The binder covered a largely hydrophobic surface of a bacterial limonene-1,2-epoxide hydrolase domain-containing protein, where methionine-rich helices met strands and loops.

Target sequence: MTPLETVNAFIQALENRNVDAAVALVSDNCEYDNVPMGKVFGPEAISTMLKPMIEGCSEVAWPVHREAATGNYVFNERTDKFHMPFGWLEIPVTGVWEVIDGKITLWRDYFDMQTYLKQLPSA

Starting binder, a 121-residue nanobody: EVQLVESGGGLVKPGGSLRLSCAASGFTISSYYMAWFRQAPGKEREFVSAIILNGNTYYVDSVKGRFTISRDNAKNSLYLQMNSLRAEDTAVYYCAATTGPLLVASNMEYWGQGTLVTVSS

The two are predicted to dock like this:
Amino acid sequence: MTPLETVNAFIQALENRNVDAAVALVSDNCEYDNVPMGKVFGPEAISTMLKPMIEGCSEVAWPVHREAATGNYVFNERTDKFHMPFGWLEIPVTGVWEVIDGKITLWRDYFDMQTYLKQLPSA
Amino acid sequence: EVQLVESGGGLVKPGGSLRLSCAASGFTISSYYMAWFRQAPGKEREFVSAIILNGNTYYVDSVKGRFTISRDNAKNSLYLQMNSLRAEDTAVYYCAATTGPLLVASNMEYWGQGTLVTVSS
Repeated sequence: MTPLETVNAFIQALENRNVDAAVALVSDNCEYDNVPMGKVFGPEAISTMLKPMIEGCSEVAWPVHREAATGNYVFNERTDKFHMPFGWLEIPVTGVWEVIDGKITLWRDYFDMQTYLKQLPSA
Repeated sequence: EVQLVESGGGLVKPGGSLRLSCAASGFTISSYYMAWFRQAPGKEREFVSAIILNGNTYYVDSVKGRFTISRDNAKNSLYLQMNSLRAEDTAVYYCAATTGPLLVASNMEYWGQGTLVTVSS
């Protein structure tokens, strides 16, 4: 698979709410950098972070609006949508990815923390 | 067995301060997103503050500049320093934990029993 195909397969696995299939596509030391919220490394830590998020909602939709690939790098602009018990959570995200030998070695997501926080249930 | 035990609640006058504590057992708090929620009478439980894996802190707008979340990994404890308290801060305060980045009540894996904070003249 090309780097672009690898990243899109990862996203599709998450849209199918299959975290195990998704983390099978990451390298042993993959950096997942959720920029406002910190980084973790490797498939076990990534799975531990993703499962509450993915398994806590009834539908996952991450439409990719724009994407590009050059060498081992993939860039996408997407909206990460989660159907939560309180309603849809929708986060505009720009992702930077690196894929080496068919495995994701970097997954870095830029998003606005305030846009995320305003959607949480509040007083 | 996992437990979160809050303490430090009480009655305080407007403008006063309280420090809430949450002692965790059965898991290591540095591996979790740790958060405070509160529930005023007749209202839904709402997000107050979180400290995330890298130590960054986040606050609901109504408490920014007045509340400070912190953790002590050696004591496996979470804290909420509450300054300049207002009547609208009156609520039961809950300590909560999750491994995922969604800081919503439905995604919290563990909850404390709560500690009551009453701000009244």

Residues were numbered sequentially along each chain, without an antibody numbering scheme. All structures and outcomes were computed predictions, and none was measured in an experiment. Each step made one replacement in the current lead, initially the starting binder.

## Step 1: Y58R

When Y58R was introduced into CDR2, predicted binding declined sharply. Tyr58 had hydrogen-bonded to the backbone of the target's Pro36 and rested against its Met113 and Leu117. The arginine variant could not be placed reliably, perhaps because a long, charged side chain suited that nonpolar patch poorly. Tyr58 stayed.

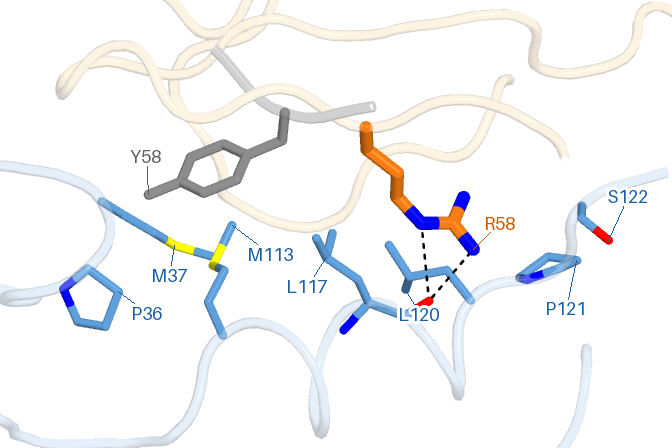
Y58R, with the old side chain in gray, the new one in orange, and target residues including Pro36, Met113 and Leu117 in blue. Only one of the repeated predictions is pictured each time, with dashes for its possible hydrogen bonds; the discussion ignores those that don't recur across predictions.

## Step 2: N107L

With N107L engineered into CDR3, the binder became a much tighter predicted partner. Asn107 had only grazed the target's Pro52, Met53, Gly56 and Met84, whereas leucine settled against the last two. A hydrocarbon side chain probably matched this nonpolar surface better than an amide. The variant became the current lead.

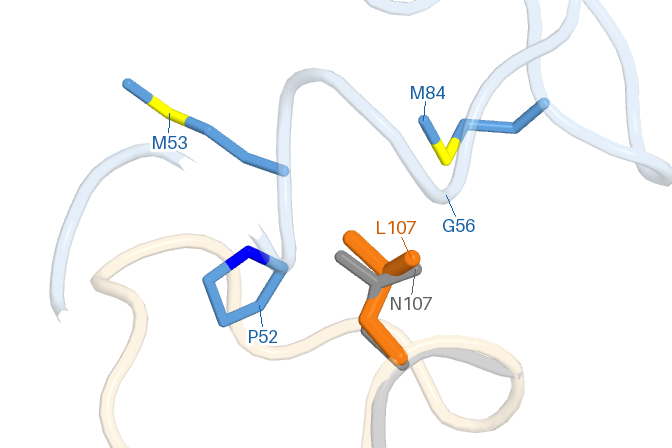
N107L beside target residues Pro52, Met53, Gly56 and Met84.

## Step 3: L103Y

As a result of L103Y in CDR3, predicted affinity fell steeply. Leu103 had lain against the target's Met37, with its backbone hydrogen-bonded to the target's Tyr116. No dependable complex emerged with tyrosine, so crowding by the larger ring was only a possible explanation. Leu103 was kept.

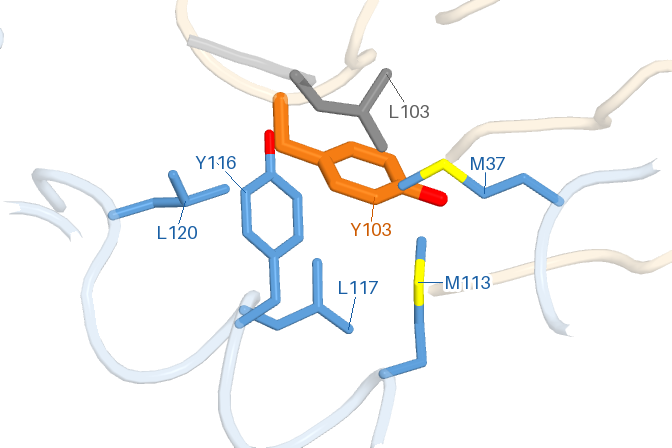
L103Y among target residues Met37, Met113, Tyr116, Leu117 and Leu120.

## Step 4: L107Y

When L107Y entered the current lead, modelled binding declined. Tyrosine kept leucine's contact with the target's Met84 but exchanged its Gly56 for Phe86. Elsewhere, the binder's Thr99 lost its hold on the target's Thr48, although the binder's Pro101 gained a backbone hydrogen bond to the target's Tyr116. The ring may have shifted CDR3 unfavorably, and leucine stayed.

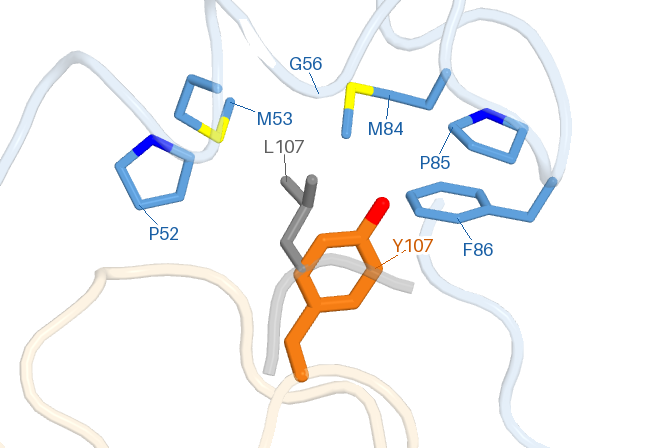
L107Y near target residues Gly56, Met84 and Phe86.

## Step 5: T99I

Building T99I into CDR3 made the binder a far looser predicted partner. Thr99 had touched the target's Thr48 and hydrogen-bonded to its backbone. The variant adopted a different pose, with Ile99 against the target's Phe86, Leu120 and Pro121. Losing the hydroxyl plausibly removed an anchor for the original orientation. Thr99 was retained.

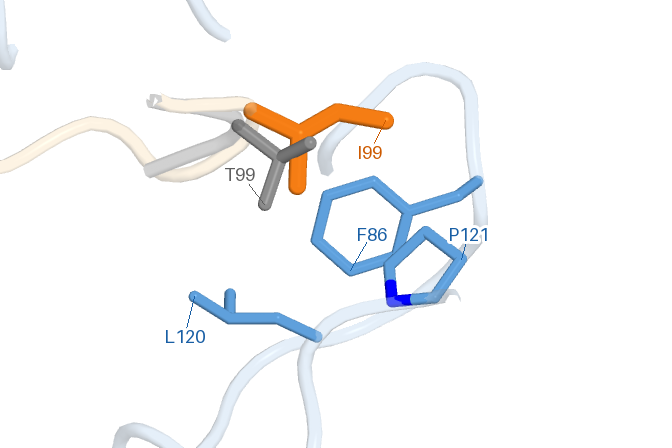
T99I near target residues Phe86, Leu120 and Pro121, with the old binder laid onto the new pose.

## Step 6: L102M

Following L102M in CDR3, computed affinity decreased. Leu102 had nestled among the target's Met53, Phe82, Leu89 and Tyr116, and methionine kept all but Leu89. The binder's Thr99 also lost its hydrogen bond. Branched leucine seemed to fit this pocket better than a flexible, unbranched chain, and it remained.

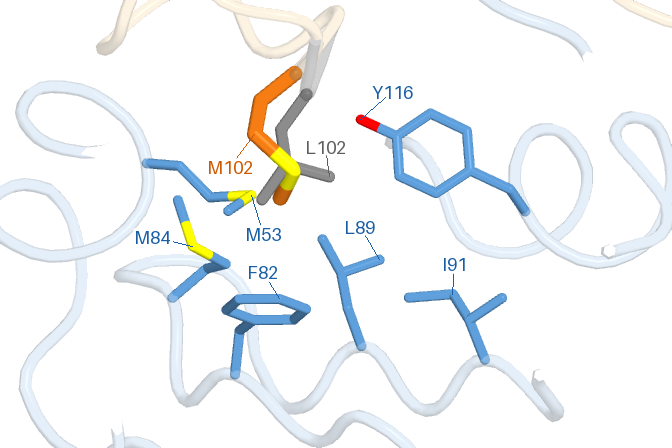
L102M among target residues Met53, Phe82, Leu89 and Tyr116.

## Step 7: L102V

When L102V was introduced, predicted binding dropped sharply. Of leucine's contacts in the target pocket, only a glancing one with Tyr116 survived, and the binder's Pro101 separated from the target's Met53. Valine, one carbon smaller, probably could not reach deep enough. The current lead was unchanged.

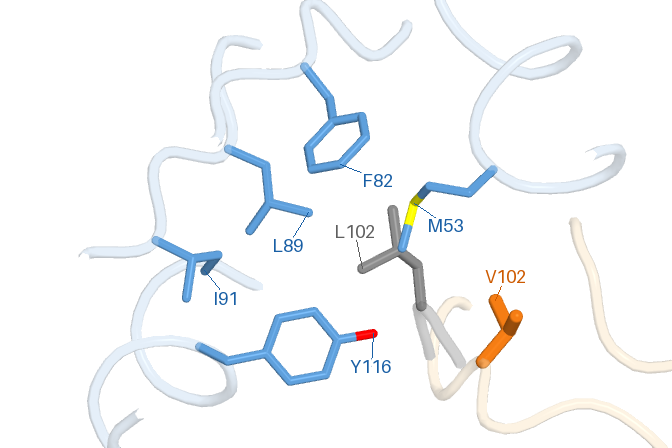
L102V with target residues Met53, Phe82, Leu89, Ile91 and Tyr116.

## Step 8: E109K

With E109K in CDR3, the target was predicted to find the binder a tighter partner. Neither glutamate nor lysine touched the target consistently, but the backbone of the binder's Pro101 gained a hydrogen bond to the target's Tyr116. Direct contacts did not explain the gain, which may have reflected altered charge or loop shape. Lys109 was carried forward alongside Leu107.

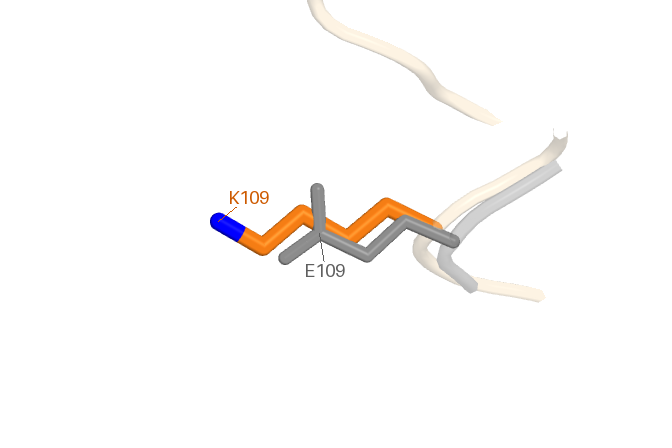
E109K, with no target residue close enough to be drawn.

## Step 9: L102V with Lys109

As a result of L102V, now made in the Lys109 background, predicted affinity decreased greatly. Valine touched the target's Met53 but lost its Phe82, Leu89 and Tyr116, and the binder's Pro101 gave up its hydrogen bond. This again suggested an underfilled pocket, and Leu102 stayed.

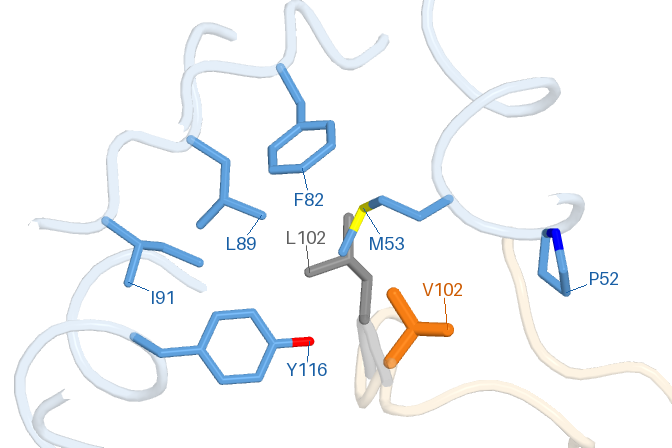
L102V near target residues Pro52, Met53, Phe82, Leu89 and Tyr116.

## Step 10: N54L

When N54L was placed in CDR2, modelled binding declined steeply. Asn54 had sat against the target's Gly38, while leucine found no lasting contact. The binder's Leu103 also parted from the target's Met37, and the hydrogen bond from the binder's Pro101 disappeared. A small polar side chain probably suited this stretch of target backbone better. Asn54 was kept.

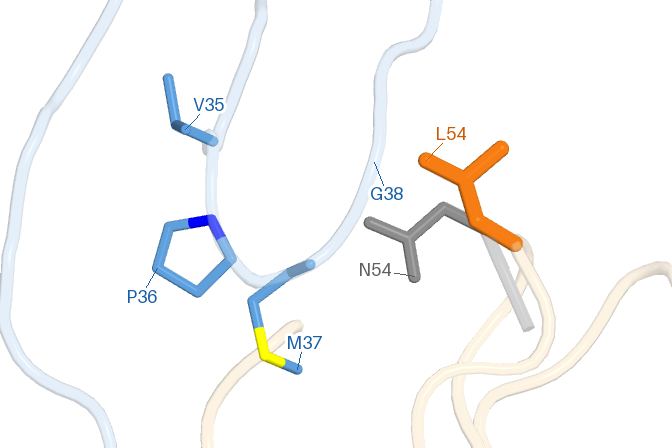
N54L beside target residues Val35, Pro36, Met37 and Gly38.

## Step 11: T99W

Engineering T99W into the binder gave a much looser predicted partner. Threonine's hydrogen bond to the target's Thr48 backbone gave way to a complex that could not be modelled with confidence. Together with the isoleucine result, this suggested a need for a small hydroxyl-bearing residue, and Thr99 remained.

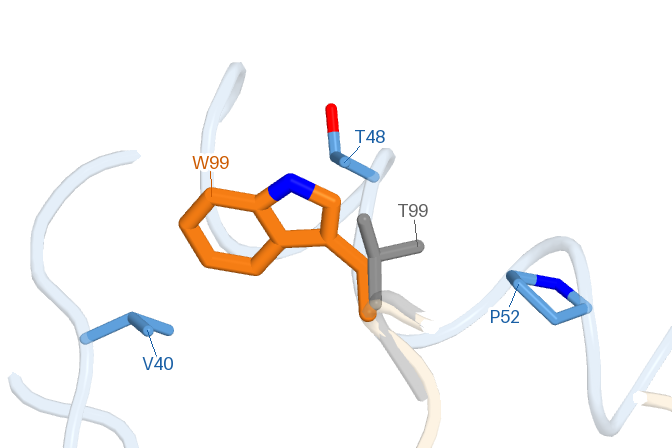
T99W laid onto the earlier design's pose, near target residues Val40, Thr48 and Pro52.

## Step 12: Y58N

After Y58N, predicted affinity held about level. Asparagine preserved the contacts with the target's Met113 and Leu117 but lacked the hydrogen bond to its Pro36. Neither that bond nor the aromatic ring appeared essential, so arginine's length or charge was the likelier problem in step 1. The current lead kept Tyr58.

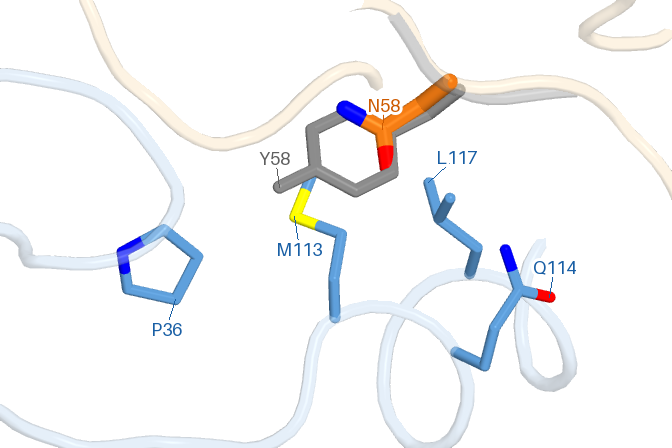
Y58N with target residues Pro36, Met113, Gln114 and Leu117.

## Step 13: L53P

When L53P was introduced into CDR2, computed binding declined. Leu53 had only brushed the target's Met37, Lys39, Val40 and Met49, and proline made no persistent contact. The binder's Asn56 gained a hydrogen bond to the target's Pro36 backbone, while the binder's Pro101 lost its own to the target's Tyr116. Proline, rigid and lacking a backbone NH, may have constrained the loop. Leu53 stayed.

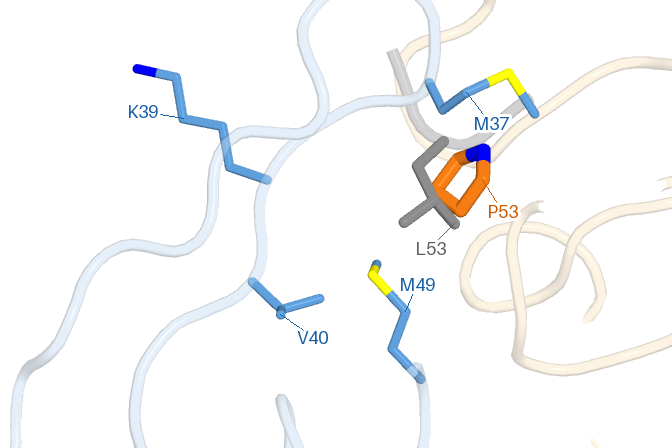
L53P near target residues Met37, Lys39, Val40 and Met49.

## Step 14: I52G

With I52G built into CDR2, the binder became a tighter predicted partner. Glycine surrendered most of isoleucine's contact with the target's Met37, but the binder's Leu53 gained a backbone-to-backbone hydrogen bond with that residue. The binder's Asn54 also bonded to the backbone of the target's Val35 and Pro36. Removing the side chain apparently let the loop lie closer, outweighing contacts lost by the binder's Tyr33, Tyr58 and Pro101. Gly52 joined the current lead.

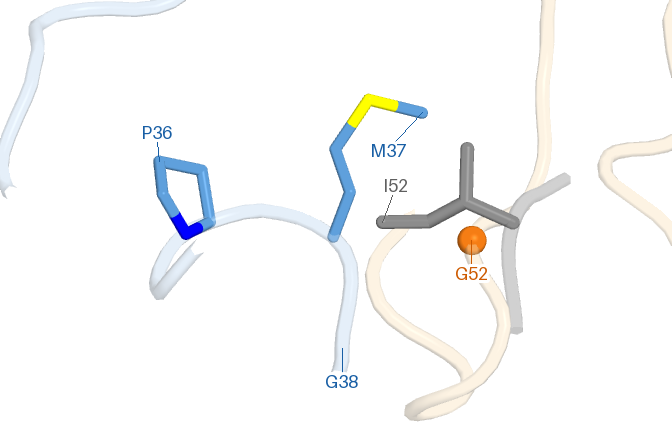
I52G beside target residues Pro36, Met37 and Gly38.

## Step 15: S106D

Following S106D in CDR3, modelled affinity was essentially unchanged. Serine had skimmed the target's Pro85, and aspartate leaned on it more fully. A carboxylate probably had little to gain against a proline ring, and the replacement was not adopted.

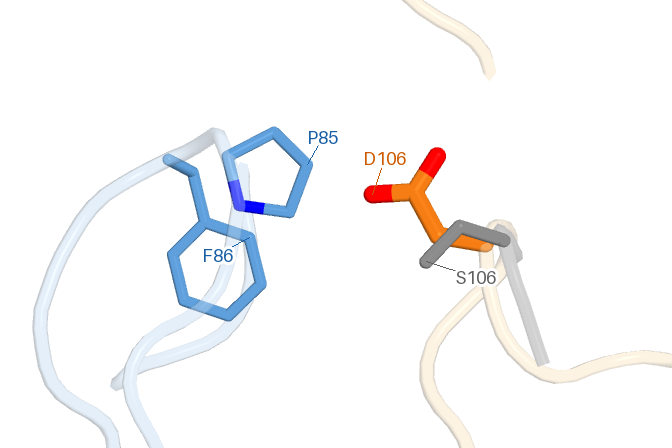
S106D near target residues Pro85 and Phe86.

## Step 16: Y33V

When Y33V was introduced into CDR1, predicted binding held roughly steady. Tyr33 had covered the target's Met37 and Met49, whereas valine reached only Met37. The binder's Tyr58 picked up that same methionine, and its Leu103 moved from there to the target's Leu117. These shifts may have compensated for the missing ring. Tyr33 was retained.

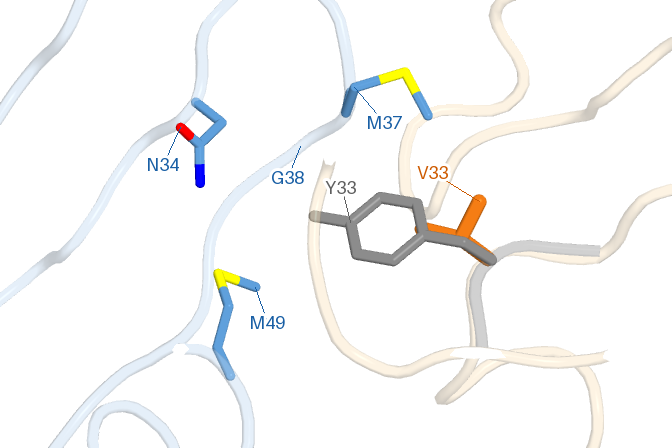
Y33V with target residues Asn34, Met37, Gly38 and Met49.

## Step 17: L107D

Engineering L107D into the current lead made it a looser predicted partner. Leucine by then contacted the target's Pro52, Met53, Gly56 and Met84, of which aspartate kept only Pro52. The binder's Pro101 also lost its hydrogen bond. A charge on this nonpolar patch probably cost more than new packing elsewhere repaid, and Leu107 stayed.

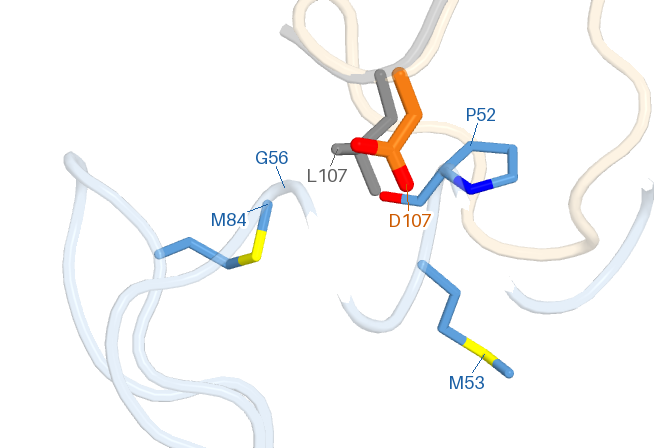
L107D beside target residues Pro52, Met53, Gly56 and Met84.

## The resulting design

The best design was I52G/N107L/E109K, from step 14. It ranked far above the start in predicted binding, and its interface was modelled with confidence.

Final sequence: EVQLVESGGGLVKPGGSLRLSCAASGFTISSYYMAWFRQAPGKEREFVSAIGLNGNTYYVDSVKGRFTISRDNAKNSLYLQMNSLRAEDTAVYYCAATTGPLLVASLMKYWGQGTLVTVSS

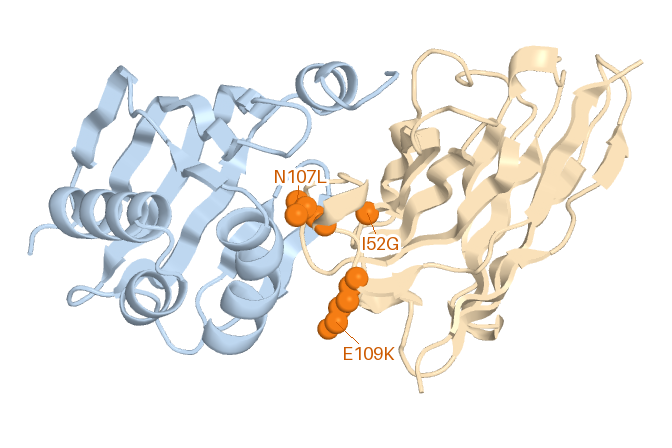
The whole final complex, with the target in pale blue, the binder in pale orange and the side chains that differ from the start as orange spheres.

The predictions favored leucines in CDR3 against the target's hydrophobic surface. Binder position 102 filled the pocket formed by the target's Met53, Phe82, Leu89 and Tyr116, position 103 lay on the target's Met37, and position 107 covered the patch around the target's Gly56 and Met84. Shape seemed to matter as much as hydrophobicity, since every alternative tried at these positions ranked lower.

They also favored hydrogen bonds to the target's backbone, from the binder's Thr99 to the target's Thr48 and from CDR2 to the target's Val35 through Met37. In that loop, the preferred residues were glycine at 52 and asparagine at 54. Lysine was preferred to glutamate at binder position 109 without a steady contact, while positions 33, 58 and 106 tolerated valine, asparagine and aspartate, respectively.

The binder replacements predicted to be worth avoiding were valine or methionine at 102, tyrosine at 103 or 107, small polar or acidic residues at 107, larger hydrophobic residues at 54 or 99, proline at 53 and arginine at 58.